Shaping a minibinder against a molybdopterin synthase sulfur carrier

The target is the sulfur carrier subunit of molybdopterin synthase from Acetobacteraceae, a small protein that delivers sulfur during molybdenum cofactor synthesis.

Its sequence: MPRIELEYFAQLGEQAGRRAETRETSETTAAALYEELRAAYGFALPVGQMRVAVNAAFRPWTQSLKEGDHVVFIPPVSGG

The starting design, a helical minibinder of 88 residues: MSERKRLLKIFYNLLIDFIKEARKTKDEEEIKKIEKRFEKVLRDIEKKYPGITEDDIDIFLFLFKIGVKNKGDSALNEITDFHKMMIQ

The predicted pose of the binder on its target:
Amino acid sequence: MPRIELEYFAQLGEQAGRRAETRETSETTAAALYEELRAAYGFALPVGQMRVAVNAAFRPWTQSLKEGDHVVFIPPVSGG
Amino acid sequence: MSERKRLLKIFYNLLIDFIKEARKTKDEEEIKKIEKRFEKVLRDIEKKYPGITEDDIDIFLFLFKIGVKNKGDSALNEITDFHKMMIQ
């Protein structure tokens, strides 16, 4: 199973209890990985309200993942 | 609400200027200096305006990494689209 490096900002970091982790996952896309993490940590934000970056480049949520990818979920910064 | 949107527009304009400055060099140490100067400017604004948070700064620093690592107008356009979504 590929190992994915994850970084969390804002409410995602608060809900995960960490800013970063390495996670083994059988999920093959960024969207599927996010749903696995949503189940594990109780993230409330849907993918449609965020952007995802893989290896420091914006990618579609259908982006295929591979061993060692650095995946960052970028939530909106809510102001009110 | 308009004050926060105004400040985030200032953050966005600063971000674009700092990305363009950093893109002028391939020297990793010079890019790090530019990034630190960008961070200091954002934190100075944060100190003056309680509606701006550490989370705002963290996200804009990551957008800087995206804009510097991915040359060309495509990355800048994606950053602009994210900014528009962010302030809705």
């Amino acid at each position: 199973m590929p190992r994915i490096e994850l970084e969390y900002f804002a409410q995602l970091g608060e809900q995960a209890g960490r800013r970063a982790e390495t996670r083994e996952t059988s999920e093959t896309t960024a969207a599927a990985l996010y749903e696995e993490l949503r189940a594990a940590y109780g993230f409330a934000l849907p993918v449609g309200q965020m952007r995802v970056a893989v290896n420091a480049a914006f990618r579609p949520w259908t982006q295929s993942l591979k061993e060692g990818d650095h995946v960052v979920f970028i939530p909106p910064v809510s102001g009110g | 609400m308009s004050e926060r949107k105004r400040l985030l527009k200032i953050f966005y304009n600063l971000l674009i200027d700092f990305i363009k400055e950093a893109r002028k060099t391939k020297d990793e140490e010079e890019i790090k200096k530019i990034e630190k100067r960008f961070e200091k400017v954002l934190r100075d604004i944060e100190k003056k305006y309680p509606g701006i948070t550490e989370d705002d700064i963290d996200i804009f620093l990551f957008l800087f990494k995206i804009g510097v690592k991915n040359k060309g107008d495509s990355a800048l356009n994606e950053i602009t689209d994210f900014h528009k979504m962010m302030i809705q």

The site on the target has a hydrophobic middle, formed by Ala53, Val72 and Ile74 on strands and Phe9, Ala56 and Phe58 in loops. It also takes in the charged Glu14, Arg19 and Arg51, and the tail from Pro75 to Gly80. The binder meets this surface mainly with helices 3 and 4.

Every structure and binding effect described here is computed rather than measured. Each mutant is made from the best design so far, called the baseline, and compared with it.

The first mutant, p.Phe62Leu/p.Glu78Phe, scores far below the baseline. In binder helix 3, Phe62 lies against the target's Phe9, Ala53, Val72 and Ile74, and the smaller leucine no longer reaches Ala53. In helix 4, the new Phe78 keeps its contact with target Phe58 and adds Arg51. A less well filled hydrophobic patch could explain the loss, but either mutation may contribute.

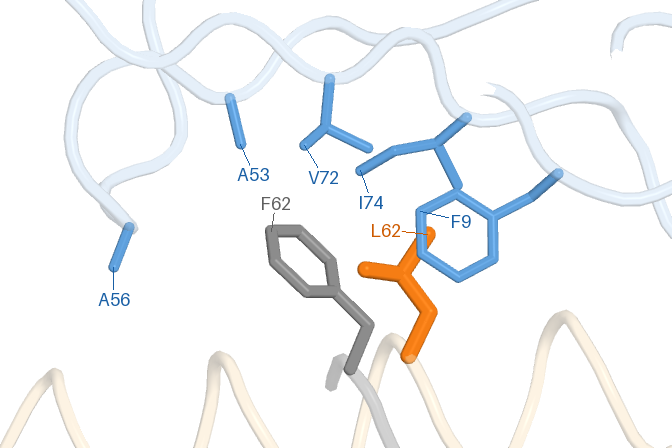
Binder mutation p.Phe62Leu, with the old side chain in gray, the new one in orange, and target residues including Phe9, Ala53, Val72 and Ile74 in blue. Dashes in these pictures mark polar contacts in a single prediction; the text counts only contacts that most of the models share.

With p.Ile66Asp, predicted affinity falls steeply. Ile66, on binder helix 3, rests against target Ala56 and Phe58, and with aspartate there the binder cannot be placed reliably. Burying a charge against nonpolar groups is costly, which is the likely problem.

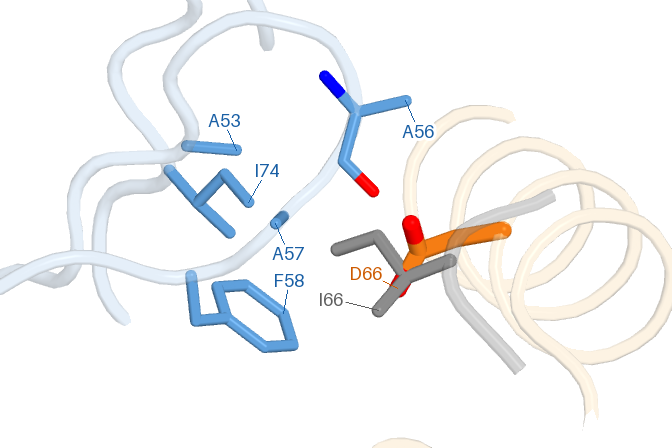
Binder mutation p.Ile66Asp, with target Ala56, Ala57 and Phe58.

The mutant p.Ile66Leu/p.Lys69Leu is a poorer predicted binder. The binder's Leu66 still meets target Ala56 and Phe58, but one helical turn along, Leu69 only grazes the Ala56 that lysine leaned against. Either that looser contact or the changed shape at position 66 could be responsible.

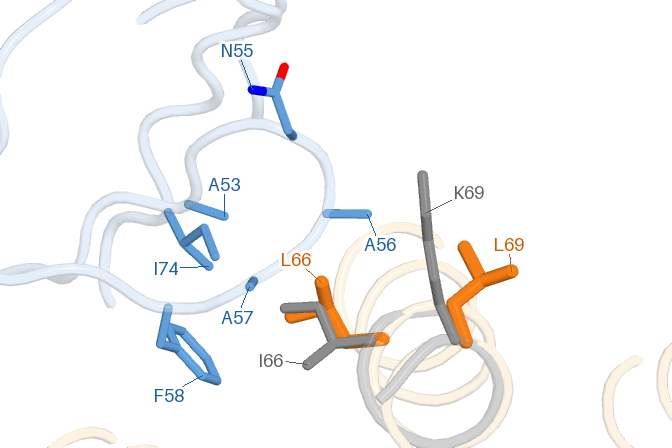
Binder mutations p.Ile66Leu/p.Lys69Leu, with target Asn55, Ala56 and Phe58.

The calculation strongly disfavors p.Asn70Phe. Asn70, in the binder loop after helix 3, hydrogen bonds to the backbone of target Ala56 and touches Ala57. Phenylalanine keeps the Ala57 contact but has no polar group for the bond, which suggests that this exposed backbone needs a polar partner.

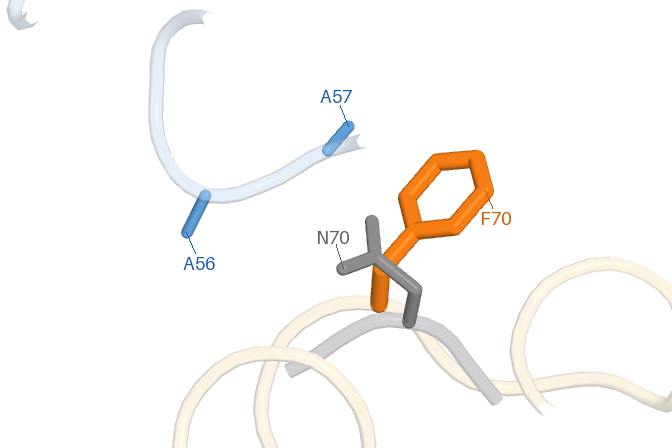
Binder mutation p.Asn70Phe, with target Ala56 and Ala57.

For p.Asp55Tyr/p.Phe62Asn, predicted affinity falls a long way, and no dependable model of the complex emerges. In the baseline, Asp55 on binder helix 3 touches target Ala10 and sits near the similarly charged Glu14. Tyrosine removes that charge, but asparagine at binder position 62 offers the hydrophobic patch a small amide in place of a ring. The latter looks more damaging, though the two are not separated.

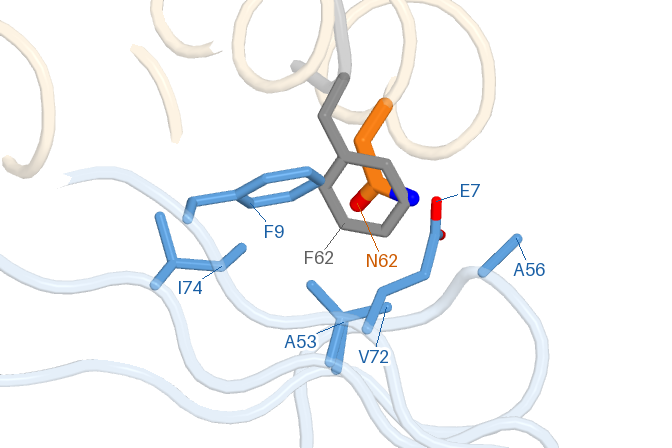
Binder mutation p.Phe62Asn, with target Phe9, Ala53, Val72 and Ile74.

The pair p.Ile59Gln/p.Leu63Tyr scores far below the baseline and leaves the binding mode uncertain. On binder helix 3, Ile59 normally fits against target Phe9, Pro75 and Val77, while binder Leu63 meets target Phe58. Added polarity at one position and bulk at the other plausibly spoil this nonpolar fit.

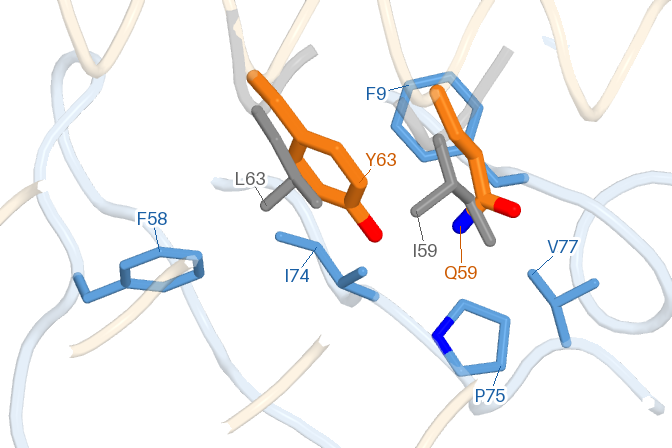
Binder mutations p.Ile59Gln/p.Leu63Tyr, with target Phe9, Phe58, Pro75 and Val77.

In helix 4, p.Asp81Tyr is disfavored by the calculation. Both side chains only brush target Arg51, but nearby contacts shift. Binder Glu78 gains a salt bridge to that arginine, while binder Met85 loses target Gln49, Met50 and Arg51. The lost packing may outweigh the new charge pair.

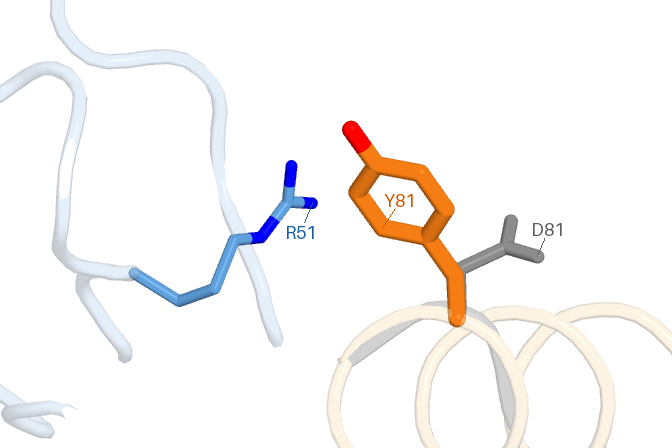
Binder mutation p.Asp81Tyr, with target Arg51.

The mutant p.Met1Leu/p.Ile59Gly is a much poorer predicted binder, and it docks differently. Binder position 1 has no lasting target contact in either form. Glycine at 59 gives up the contacts with target Phe9, Pro75 and Val77 and merely skims Phe58. Losing that side chain, and perhaps some helix stability, is the likelier cause.

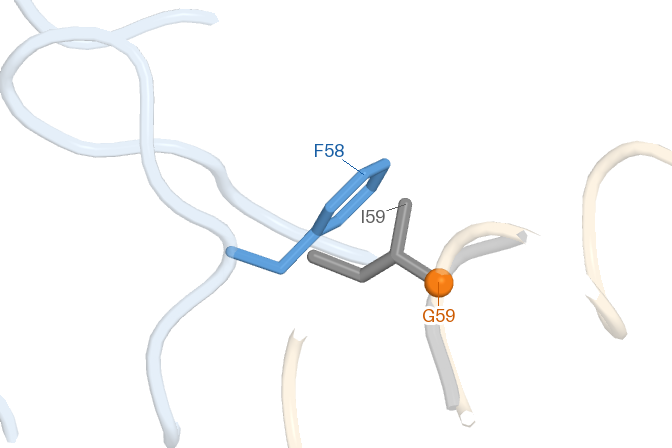
Binder mutation p.Ile59Gly, with the old binder laid onto the new pose and target Phe58 drawn.

Predicted affinity drops sharply with p.Asp55Glu/p.Leu63Glu, and the binder finds no convincing placement. Glutamate at binder position 55 retains the negative charge that lay near target Glu14, while at 63 it puts a charge where leucine met target Phe58. Either could hurt, though the second is the greater chemical mismatch.

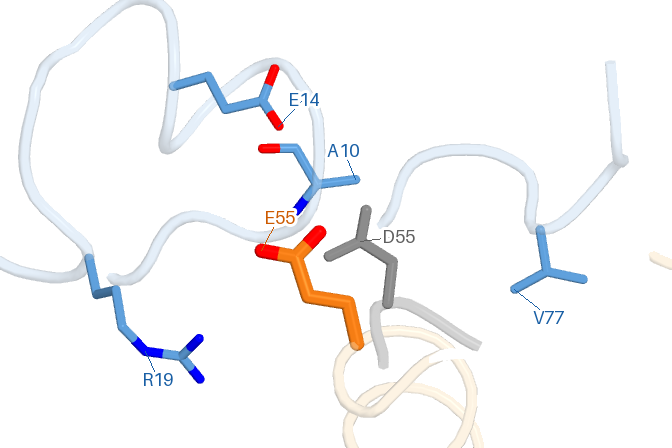
Binder mutation p.Asp55Glu, with target Ala10, Glu14 and Arg19.

On its own, p.Ile66Leu scores far below the baseline. Leucine touches target Ala56 and Phe58 just as isoleucine does, so the contacts do not explain the loss, although the different branching may matter. The earlier pairing with p.Lys69Leu loses less, suggesting that binder Leu69 softens the damage there.

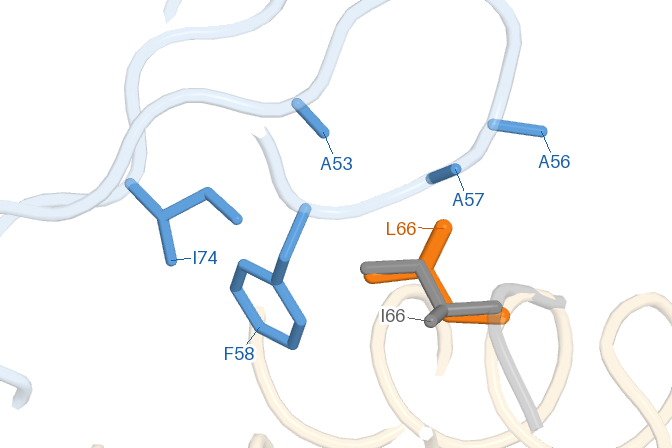
Binder mutation p.Ile66Leu, with target Ala53, Ala56, Phe58 and Ile74.

With p.Asp56His, predicted affinity rises, and this mutant becomes the baseline. Both residues lie against target Val77 from binder helix 3, while binder Arg4 trades a hydrogen bond to the backbone of target Val77 for one to Gly79. A mostly neutral ring probably suits the valine better than a carboxylate does.

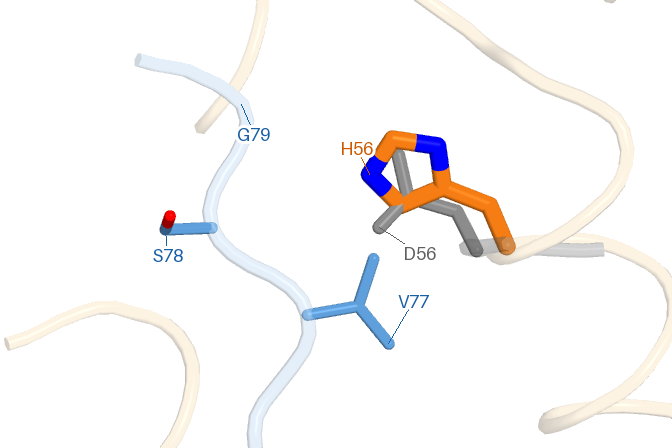
Binder mutation p.Asp56His, with target Val77, Ser78 and Gly79.

The charge reversal p.Glu29Lys scores about level with the baseline and is not kept. Neither residue, on binder helix 2, makes a steady contact with the target. Hydrogen bonds shift elsewhere to little net effect, with binder Arg4 gaining one to target Ser78 and binder Lys69 losing one to target Asn55.

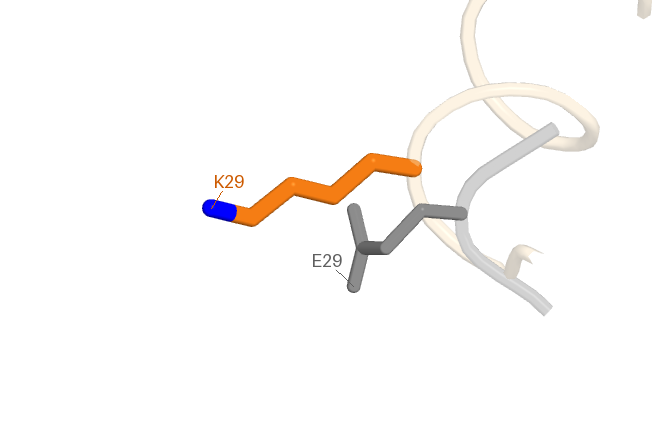
Binder mutation p.Glu29Lys, with no target residue near enough to draw.

The helix 4 pair p.Ile79Phe/p.Asp81Glu is heavily disfavored by the calculation. Binder position 79 still touches target Phe58, while position 81 loses its faint contact with target Arg51. Along the target's tail, Pro75 changes partners from binder Phe82 to Met86, and target Gly79 loses binder Arg4. The larger ring may disturb how the helix sits, but neither mutation is tested alone.

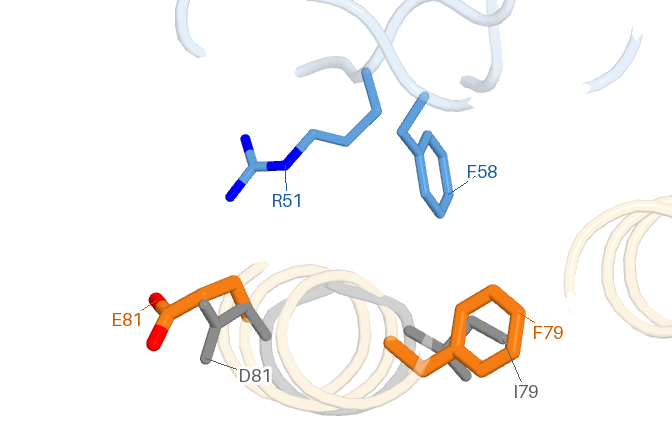
Binder mutations p.Ile79Phe/p.Asp81Glu, with target Arg51 and Phe58.

The mutant p.Ile59Val/p.Asn70Gln is a better predicted binder, and both mutations join His56 in the baseline. Valine keeps target Phe9 and Val77 but lets go of Pro75. Glutamine, one carbon longer than asparagine, moves the hydrogen bond from the backbone of target Ala56 to that of Phe58, and rests against both Ala57 and Phe58. Binder Leu63 also gains target Ile74, and binder Glu78 settles against target Arg51. The longer reach may seat the binder better, though this mutant alone cannot assign the credit.

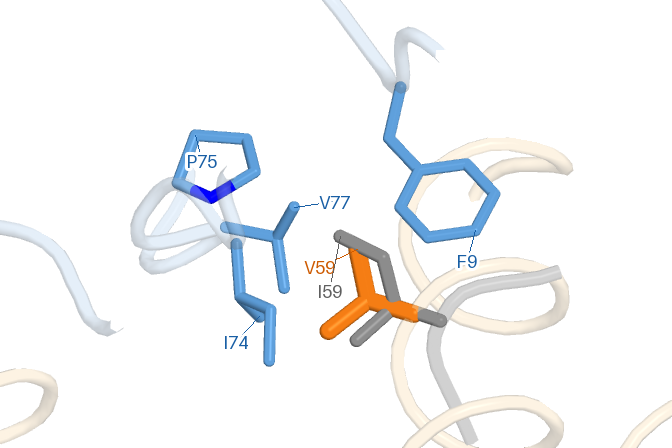
Binder mutation p.Ile59Val, with target Phe9, Ile74, Pro75 and Val77.

Predicted affinity falls with p.Arg4Lys/p.Asp58Arg. On binder helix 1, lysine only skims the target's Gly79, which arginine lay against. On helix 3, binder Asp58 touches target Phe9 and forms a salt bridge with Arg19. Its replacement pairs with target Glu7 and hydrogen bonds to the Tyr8 backbone, but brings a positive charge next to Arg19, which may outweigh those gains.

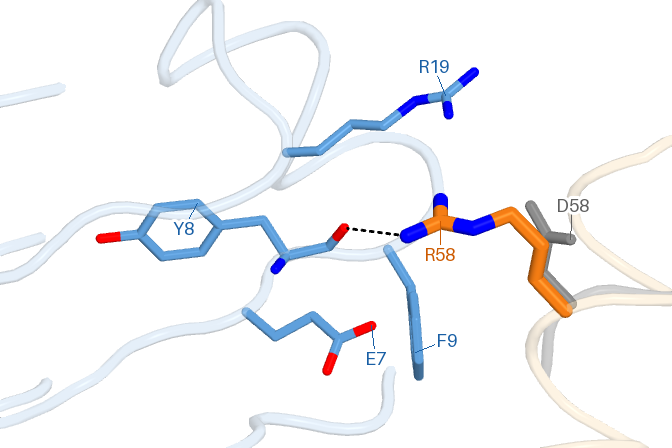
Binder mutation p.Asp58Arg, with target Glu7, Tyr8, Phe9 and Arg19.

The reversion p.Gln70Asn scores below the baseline. The hydrogen bond returns to target Ala56, and binder Leu63, Glu78 and Ile79 lose their packing against target Ile74, Arg51 and Phe58, respectively. Since binder Val59 stays in place, this isolates a predicted benefit of glutamine.

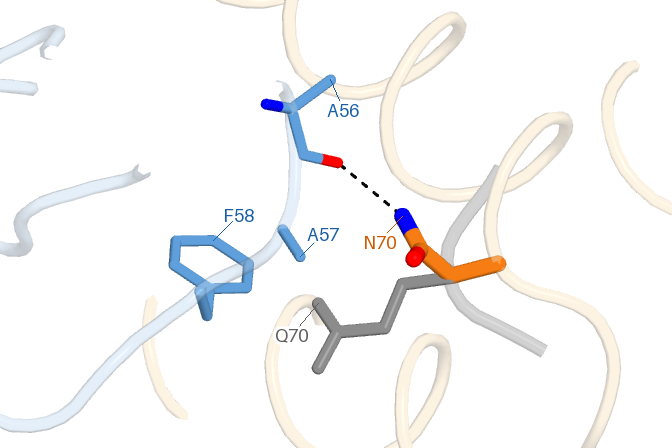
Binder mutation p.Gln70Asn, with target Ala56, Ala57 and Phe58.

Taken alone, p.Asp58Arg gives a poorer predicted binder. The arginine again bridges to target Glu7 while turning the attraction to target Arg19 into a meeting of like charges. The mutation is thus harmful even with binder Arg4 intact, and one salt bridge apparently does not substitute for the other.

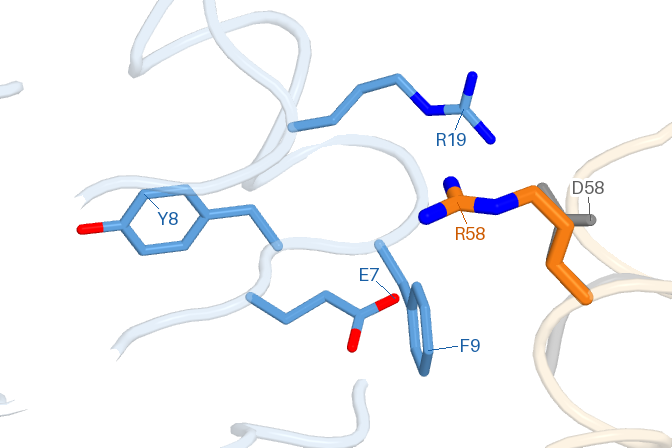
Binder mutation p.Asp58Arg, beside target Glu7, Phe9 and Arg19.

The calculation disfavors p.Glu35Ala/p.Asp58Arg. Position 35, on binder helix 2, has no stable target contact before or after. Binder Arg58 once more reaches target Glu7 and Tyr8 while crowding Arg19, so the same repulsion probably accounts for the result.

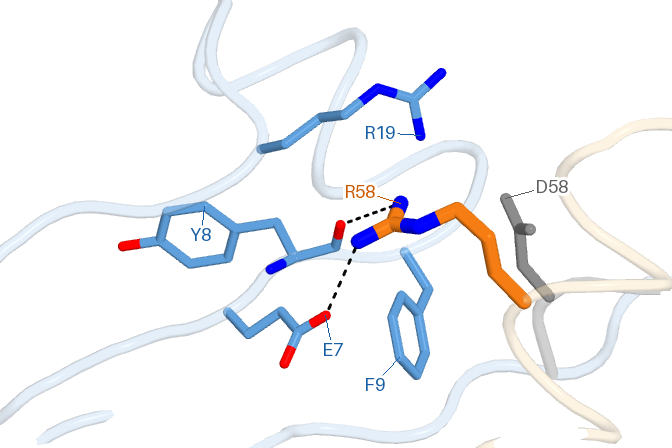
Binder mutation p.Asp58Arg, among target Glu7, Tyr8, Phe9 and Arg19.

With p.Asp55Ala/p.Gln70Asn, predicted affinity falls. Alanine keeps the contact with target Ala10 and removes the like charge near Glu14. Asparagine, however, again retreats from target Phe58 to Ala56, and binder Glu78 loses its salt bridge to target Arg51. Any relief from the alanine seems too small to make up for losing glutamine.

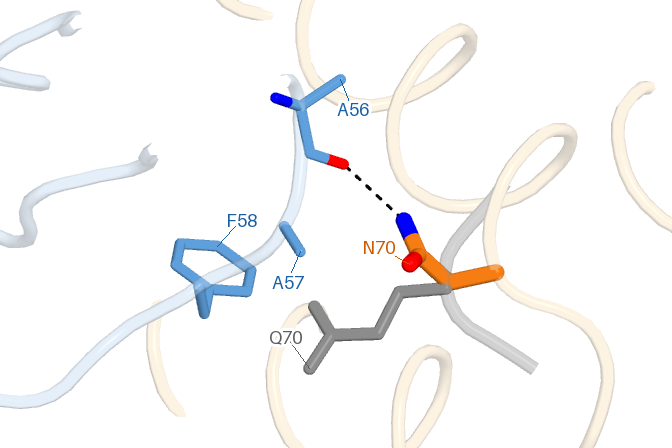
Binder mutation p.Gln70Asn, beside target Ala56, Ala57 and Phe58.

The best design overall carries p.Asp56His/p.Ile59Val/p.Asn70Gln. It is a better predicted binder than the start, and its interface is modelled with confidence, including a hydrogen bond from binder His56 to the backbone of target Val77.

Its sequence: MSERKRLLKIFYNLLIDFIKEARKTKDEEEIKKIEKRFEKVLRDIEKKYPGITEDHIDVFLFLFKIGVKQKGDSALNEITDFHKMMIQ

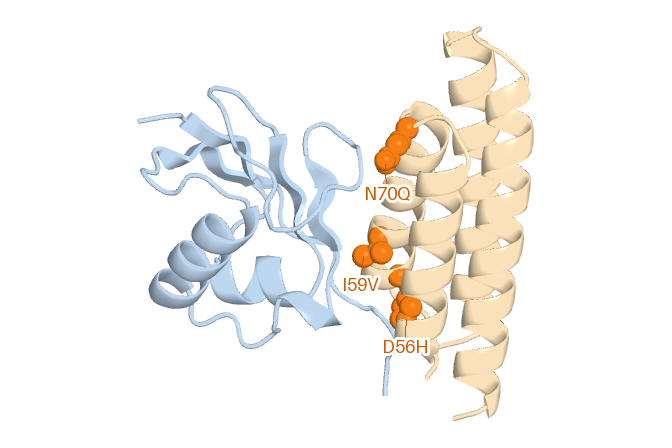
The whole final complex, with the target in pale blue, the binder in pale orange and the side chains that differ from the start as orange spheres.

Against this target, the predictions favor a hydrophobic stripe along binder helix 3: valine or isoleucine at 59, phenylalanine at 62, leucine at 63 and isoleucine at 66. Together these cover the target's Phe9, Phe58, Ile74 and their neighbors. The evidence is most direct at binder position 66, where even leucine fares badly, while the others are changed only in pairs. Binder helix 4 completes the modelled surface with the nonpolar Ile79, Phe82, Met85 and Met86, and its Glu78 pairs with target Arg51.

Around that core, the predictions favor well matched polar groups on the binder: histidine at 56 beside target Val77, aspartate at 58 facing target Arg19, and glutamine at 70 reaching the backbone of target Phe58. They disfavor designs that put charges, polar side chains or glycine into the stripe, arginine at 58, tyrosine at 81, or phenylalanine in place of the amide at 70.